# Design review: a minibinder for a Flavobacterium NlpE domain

Target, an NlpE N-terminal domain-containing protein from Flavobacterium: MRKIAFVFALLALTVACKKNSDKEKTTDSDIDMVPTVQEECYEYRKDGNTIYMHLKKEANAVTGNLDYAYSEKDSNTGTFSGTIKNDILIAIYTFTSEGMESKREIAFQVKDKTLIEGYGEVEEKNGTVTFKNPDKLVFNSGMPLTKVDCKK

Starting binder, 67 residues: QEENMNKTFEERYEEAIEEMKEYILEYLEENGEPPTLDELKDAFRGYQGFPSDLIAAFAAYAFALLQ

The two are predicted to dock like this:
């Protein structure tokens, strides 16, 4: 009489799992290209005249700020966007002068941590002053910009 | 008698460069040294309706041409 064997069927609730594919990507594809932006600053300062450039470079693309301050009465501030190729920077400079926005091409030759502005014949196209012959620019400015630490 | 607005940009530009070069050379002859960039810019302020940034760029180019 009476000896009952207890069989305990324990329910194991193992539904916590996901059945997602164990897509384990190697970190290789996640560490592909990190954009490398180089920042450089250049300054000319003499006789109350200052030219300051903050240059951002990524591959051949350049952007930045360019400020001219002549005798503190004439200042031109603006941004530029363009390219650098074979140590020649050519860009469209969008600037404010006397409260008016204007656009012109600028050119600089990079030489030994120095920027030398280039000049040449210009024309106006669609309200932008551009070089007629970029291959004939003269890079002999008496106001060379030298590399300096970037200001915050 | 002729209004500046009847000239093309190129005509005004060429006149600006030539007059700036002439100004530099005359100044040098009279004073024994060239004008400063600021003096040249002030002498040509508003020349033929150009904004001051362009006057400064043209002045710098005029100096470069005379080197």
């Amino acid at each position: 009489m009476r000896k009952i064997a207890f069989v305990f069927a324990l329910l194991a609730l193992t539904v916590a799992c996901k059945k997602n594919s164990d897509k384990e990507k190697t970190t290789d594809s996640d560490i592909d290209m990190v954009p490398t932006v180089q920042e450089e600053c250049y300054e000319y300062r003499k006789d109350g005249n200052t030219i300051y450039m903050h240059l951002k470079k990524e591959a051949n693309a350049v952007t930045g700020n360019l400020d001219y301050a002549y005798s503190e009465k004439d200042s031109n501030t603006g941004t530029f966007s363009g390219t650098i190729k074979n140590d020649i920077l050519i860009a469209i400079y969008t600037f404010t002068s006397e409260g008016m926005e204007s656009k012109r091409e600028i050119a600089f030759q990079v030489k030994d941590k120095t920027l030398i502005e280039g000049y040449g014949e210009v024309e106006e196209k669609n309200g932008t002053v551009t070089f007629k012959n970029p291959d004939k620019l003269v890079f002999n400015s008496g106001m060379p910009l030298t590399k300096v630490d970037c200001k915050k | 008698q002729e209004e500046n607005m009847n000239k093309t940009f190129e005509e005004r530009y060429e006149e600006a460069i030539e007059e700036m070069k002439e100004y530099i050379l005359e100044y040098l002859e009279e004073n024994g040294e060239p004008p400063t960039l600021d003096e040249l810019k002030d002498a040509f302020r508003g020349y033929q309706g150009f904004p001051s940034d362009l006057i400064a760029a043209f002045a710098a180019y005029a100096f470069a041409l005379l080197q």

The site lies mostly on the target's strands and adjoining loops. Binder helix 1 meets the target around Val122, helix 2 meets target Tyr70 and Asp74, and helix 3 runs from target Phe95 and Arg104 past Tyr119 to Asn140. All structures and binding effects here are computed, not measured. Each variant is compared with the template, the best design so far.

1. Arg45Ile replaces a loop residue that forms a salt bridge with target Asp74. The variant is predicted to bind about as well, and the template stands. Isoleucine only grazes Asp74, suggesting that this bridge is dispensable.

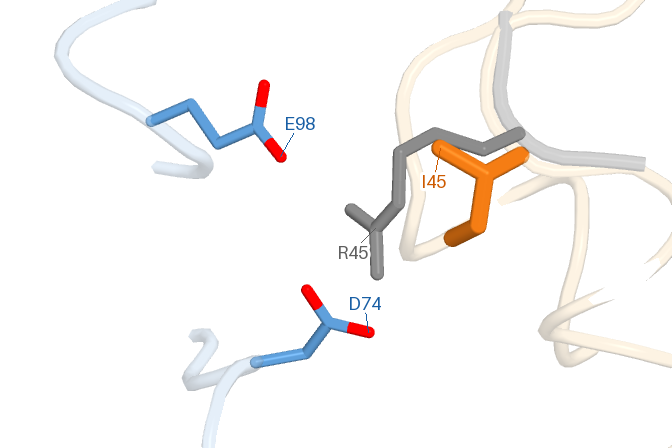
Arg45Ile near target Asp74 and Glu98, with the old side chain gray, the new one orange and target residues blue. In every panel, a dashed line is a polar contact in that particular model; the text follows the consensus of the predictions, so the two can differ.

2. Ala60Thr enlarges a helix 3 residue resting on target Tyr119. Following this mutation, the modelled complex shows impaired binding. Threonine also reaches target Ser141, but binder Ala64 loses its backbone hydrogen bond to target Asn140. A branched side chain may crowd this spot.

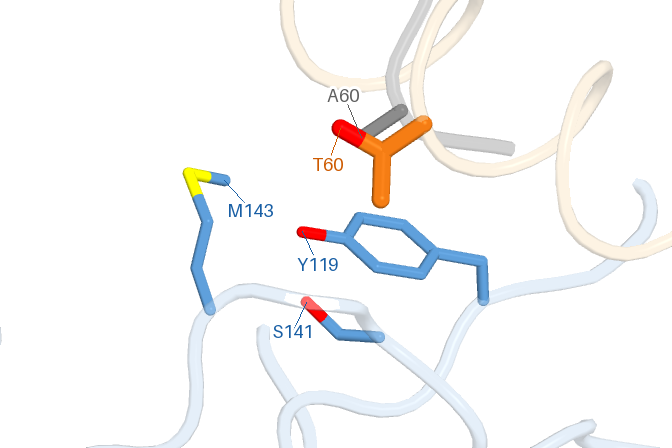
Ala60Thr with target Tyr119, Ser141 and Met143.

3. Tyr61Leu removes a helix 3 ring lying against target Tyr119 and Gly120. Per the model, it severely impairs recognition. Leucine touches both residues, yet hydrogen bonds from binder Tyr13 and Ala64 to the target disappear. The ring may help seat the whole binder.

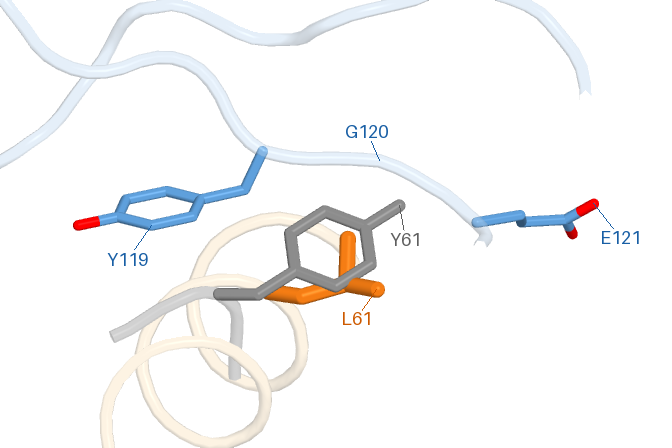
Tyr61Leu with target Tyr119, Gly120 and Glu121.

4. Tyr13Gln alters helix 1, where tyrosine hydrogen-bonds to the target's Gly120 backbone and touches Glu121 and Val122. The resulting design is predicted to be a tighter binder and becomes the template. Glutamine keeps the Glu121 contact and bonds to the Val122 backbone instead, while binder Ser52 gains a hydrogen bond to target Glu98. A slimmer amide may fit this exposed backbone better.

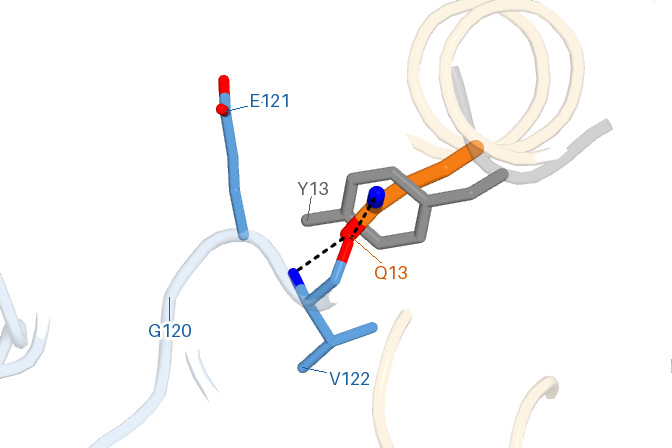
Tyr13Gln with target Gly120, Glu121 and Val122.

5. Gln13Leu swaps the amide bonded to target Val122 for a hydrocarbon. The variant shows far poorer predicted binding. The model cannot place it reliably, so its contacts are unknown, but leucine's side chain cannot supply that hydrogen bond.

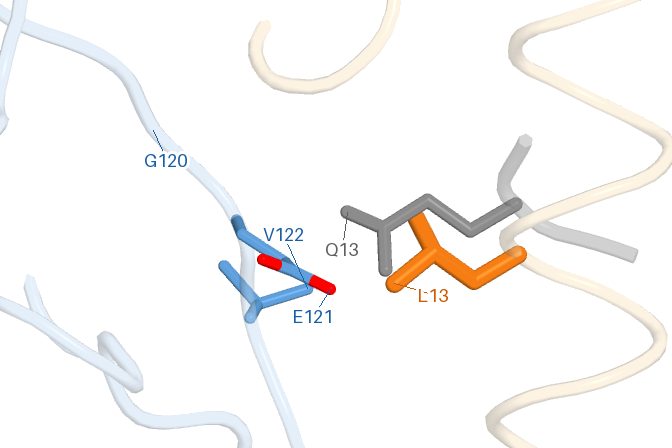
Gln13Leu with target Gly120, Glu121 and Val122.

6. Leu37Val shortens a helix 2 residue touching target Tyr70 and Met143. The computed result: essentially no change in affinity, so leucine stays. Valine makes no lasting target contact, which suggests that this packing contributes little.

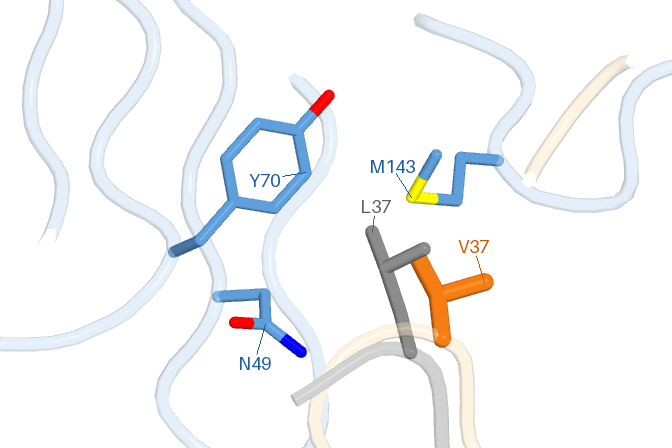
Leu37Val with target Asn49, Tyr70 and Met143.

7. Gln13Lys puts a positive charge where glutamine meets target Glu121 and Val122. The variant is predicted to bind far worse. Lysine keeps a backbone bond to Val122 and forms a salt bridge with Glu121, but sits near target Lys132. Repulsion, together with the lost bond between binder Ser52 and target Glu98, may outweigh the new bridge.

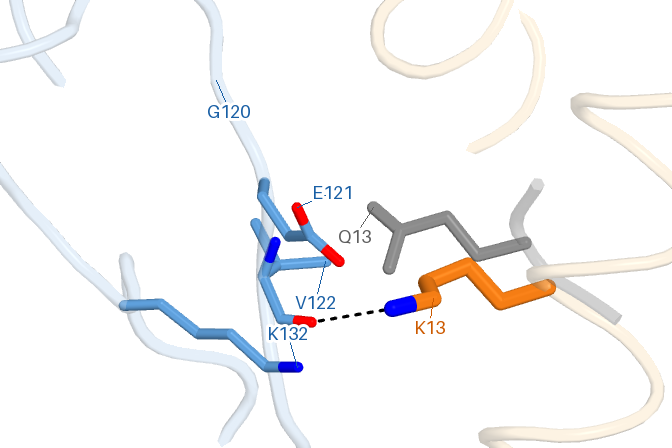
Gln13Lys with target Gly120, Glu121, Val122 and Lys132.

8. Lys41Arg changes a helix 2 residue that leans on target Tyr70 and forms a salt bridge with Asp74. Following this mutation, the complex shows improved predicted binding, and arginine joins the template. It keeps both partners, so the contacts do not readily explain the gain.

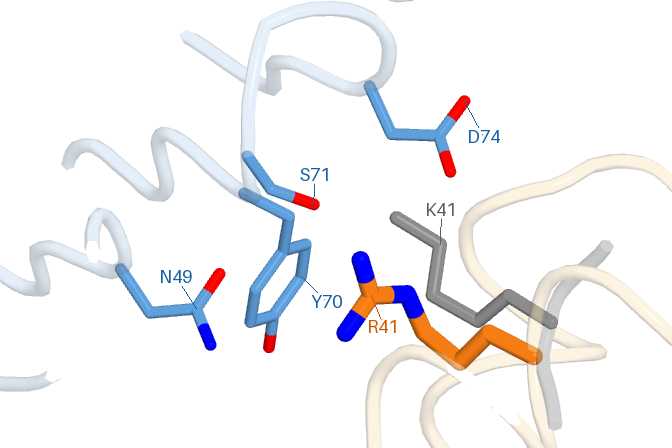
Lys41Arg with target Asn49, Tyr70, Ser71 and Asp74.

9. Tyr61Lys exchanges the ring on target Tyr119 and Gly120 for a flexible, charged chain. Per the model, recognition suffers greatly. No dependable bound arrangement emerges, and lysine plausibly lacks the flat surface this patch needs.

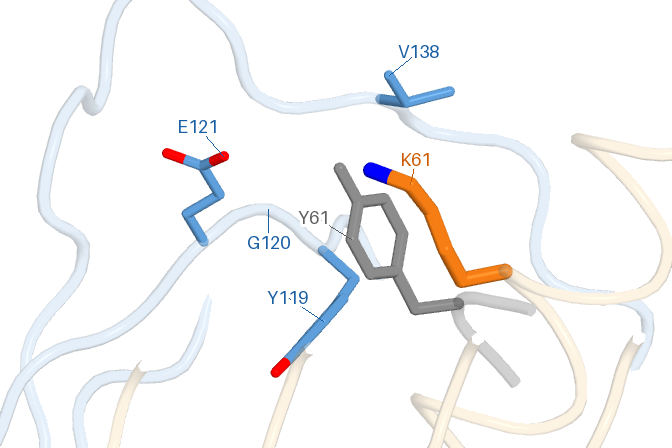
Tyr61Lys with target Tyr119, Gly120, Glu121 and Val138.

10. Arg41Met removes the charge facing target Asp74, beside Tyr70. The result is expected to be about as tight a binder as the template, which keeps arginine. Methionine lies against both residues, and binder Asp42 gains a salt bridge with target Lys73. Packing may matter more than charge here, or the new bridge may compensate.

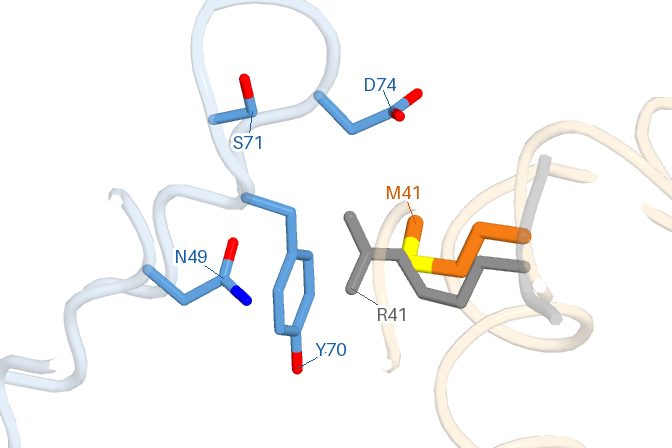
Arg41Met with target Asn49, Tyr70, Ser71 and Asp74.

11. Ala64Val adds bulk late in helix 3, where alanine touches target Val138. The variant shows poorer modelled binding. Valine reaches target Tyr119 and Asn140 as well, so the contacts alone do not explain the loss. Crowding or valine's weaker helix preference may be responsible.

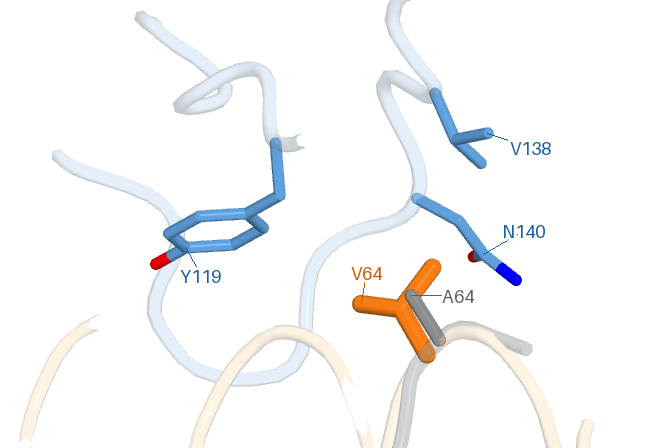
Ala64Val with target Tyr119, Val138 and Asn140.

12. Tyr61Asn places a short amide where the ring covers target Tyr119 and Gly120. The prediction: a large loss in affinity. The binder's placement becomes uncertain, perhaps because asparagine is too small and polar to replace the ring.

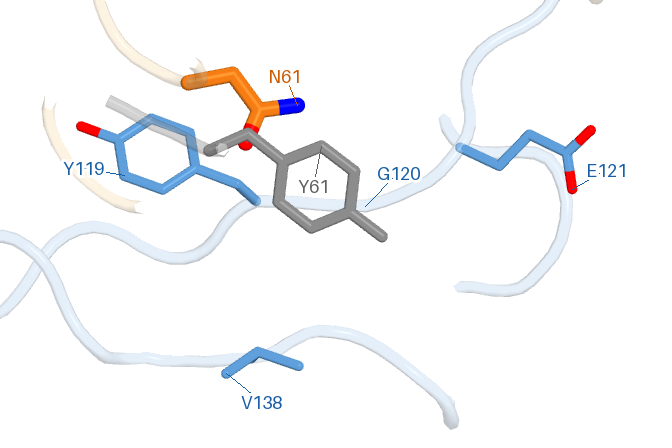
Tyr61Asn with target Tyr119, Gly120, Glu121 and Val138.

13. Ala57Tyr enlarges a helix 3 residue that only brushes target Arg104 and Tyr119. The variant is predicted to bind better and becomes the template. Tyrosine nestles against target Tyr119, Val122 and Phe131 and hydrogen-bonds to the Gly120 backbone, apparently filling a vacant hydrophobic hollow. Binder Asp53 also gains contacts with target Asn76 and Arg104.

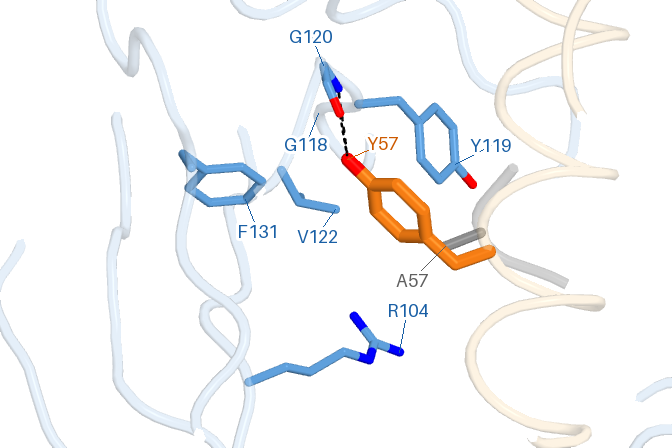
Ala57Tyr with target Arg104, Tyr119, Gly120, Val122 and Phe131.

14. Gln67His changes the binder's C-terminal residue, which scarcely reaches target Asn140. Per the model, recognition is about the same, and glutamine stays. Histidine rests against Asn140, a contact probably too peripheral to matter.

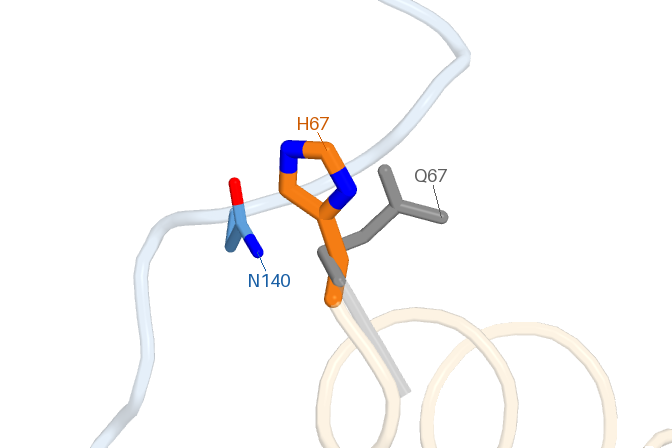
Gln67His with target Asn140.

15. Glu10Ile removes a helix 1 salt bridge with target Lys132. The resulting binder is predicted to hold about as tightly, leaving the template unchanged. Isoleucine touches target Glu123 instead, so either the bridge is worth little or this packing offsets its loss.

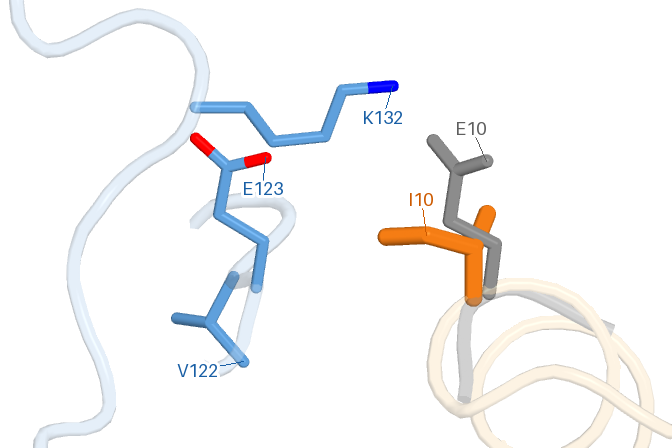
Glu10Ile with target Val122, Glu123 and Lys132.

16. Tyr57Phe deletes the hydroxyl bonded to the target's Gly120 backbone. The variant shows essentially unchanged predicted binding, and tyrosine is retained. Phenylalanine still contacts target Tyr119, Val122 and Phe131, which points to the ring as the main source of the gain over alanine.

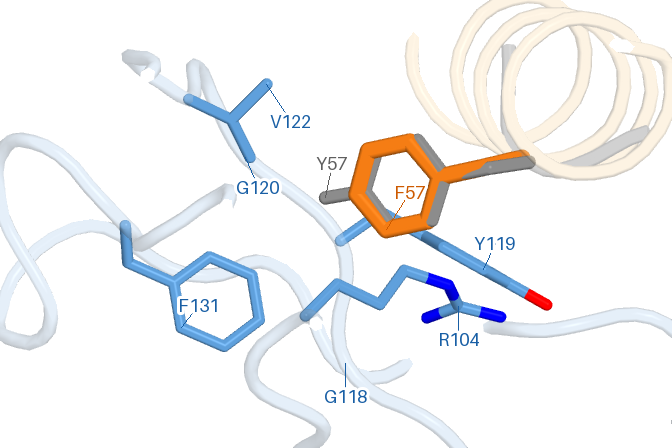
Tyr57Phe with target Tyr119, Gly120, Val122 and Phe131.

17. Tyr61Ile substitutes a branched hydrocarbon for the ring on target Tyr119 and Gly120. The computed result: a steep loss in affinity. Isoleucine retains only Tyr119, and binder Asp53, Phe58 and Ala64 also lose contacts. Hydrophobicity alone seems insufficient to seat helix 3.

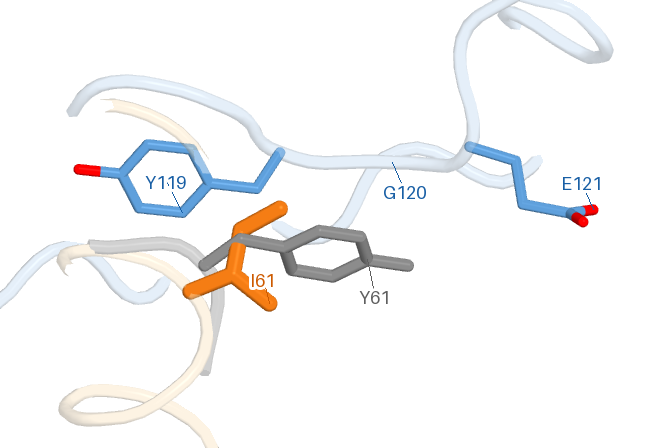
Tyr61Ile with target Tyr119, Gly120 and Glu121.

18. Asp53Ser trims a helix 3 residue that forms a salt bridge with target Arg104, hydrogen-bonds to Asn76 and touches Phe95. The variant is predicted to bind about as well and is not adopted. Serine keeps only Phe95. Aspartate's polar contacts may do little more than repay the cost of shedding its water.

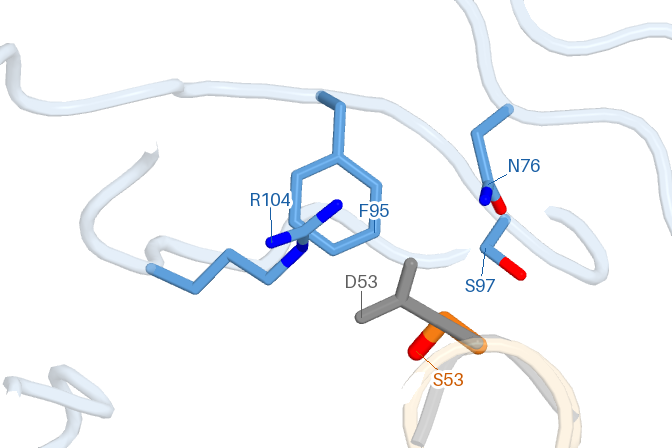
Asp53Ser with target Asn76, Phe95, Ser97 and Arg104.

19. Ser52Leu replaces a helix 3 residue hydrogen-bonded to target Glu98. Following this mutation, modelled binding is about the same, and serine stays. Leucine lies against target Asp74 and Glu98 and bonds to Glu98 through its own backbone, apparently an even trade.

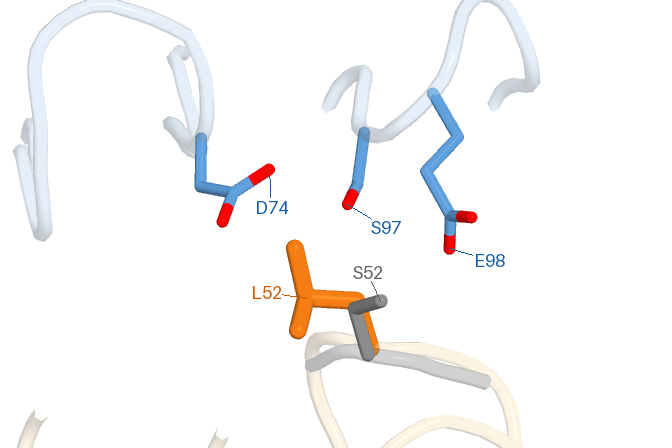
Ser52Leu with target Asp74, Ser97 and Glu98.

The best design carries Tyr13Gln, Lys41Arg and Ala57Tyr. Its interface is modelled with confidence, and it is predicted to bind far better than the starting binder.

Final sequence: QEENMNKTFEERQEEAIEEMKEYILEYLEENGEPPTLDELRDAFRGYQGFPSDLIAYFAAYAFALLQ

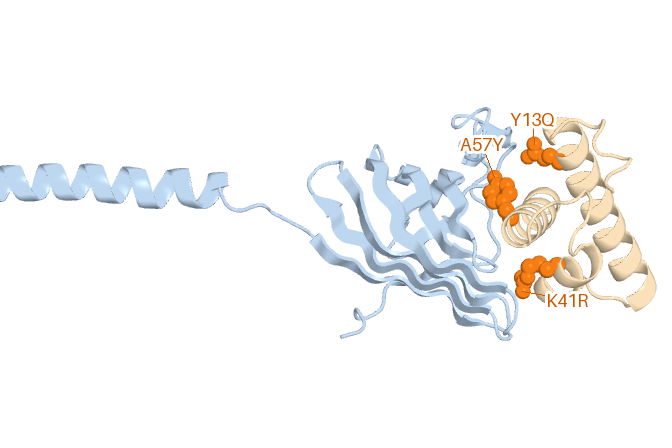
The final complex, with the target pale blue, the binder pale orange and the side chains changed from the start as orange spheres.

The predictions favor a binder centered on the target's stretch from Tyr119 to Val122. Binder position 61 wants its tyrosine, with leucine, isoleucine, lysine and asparagine all faring far worse. Position 57 wants an aromatic ring against target Tyr119, Val122 and Phe131, and the hydroxyl is optional. At binder position 13, the favored residue is glutamine, a neutral amide that can bond to the target's backbone, while leucine and lysine are to be avoided.

Beside target Tyr70, the predictions prefer arginine to lysine at binder position 41, with methionine about as good as arginine. Binder positions 60 and 64 are best left as alanine, since the branched replacements tried add contacts yet weaken predicted binding. Binder positions 10, 37, 45, 52, 53 and 67 each tolerate the one substitution tried, even where it removes a salt bridge. Overall, the predictions reward well-fitted rings and a neutral backbone partner more than any single charge pair.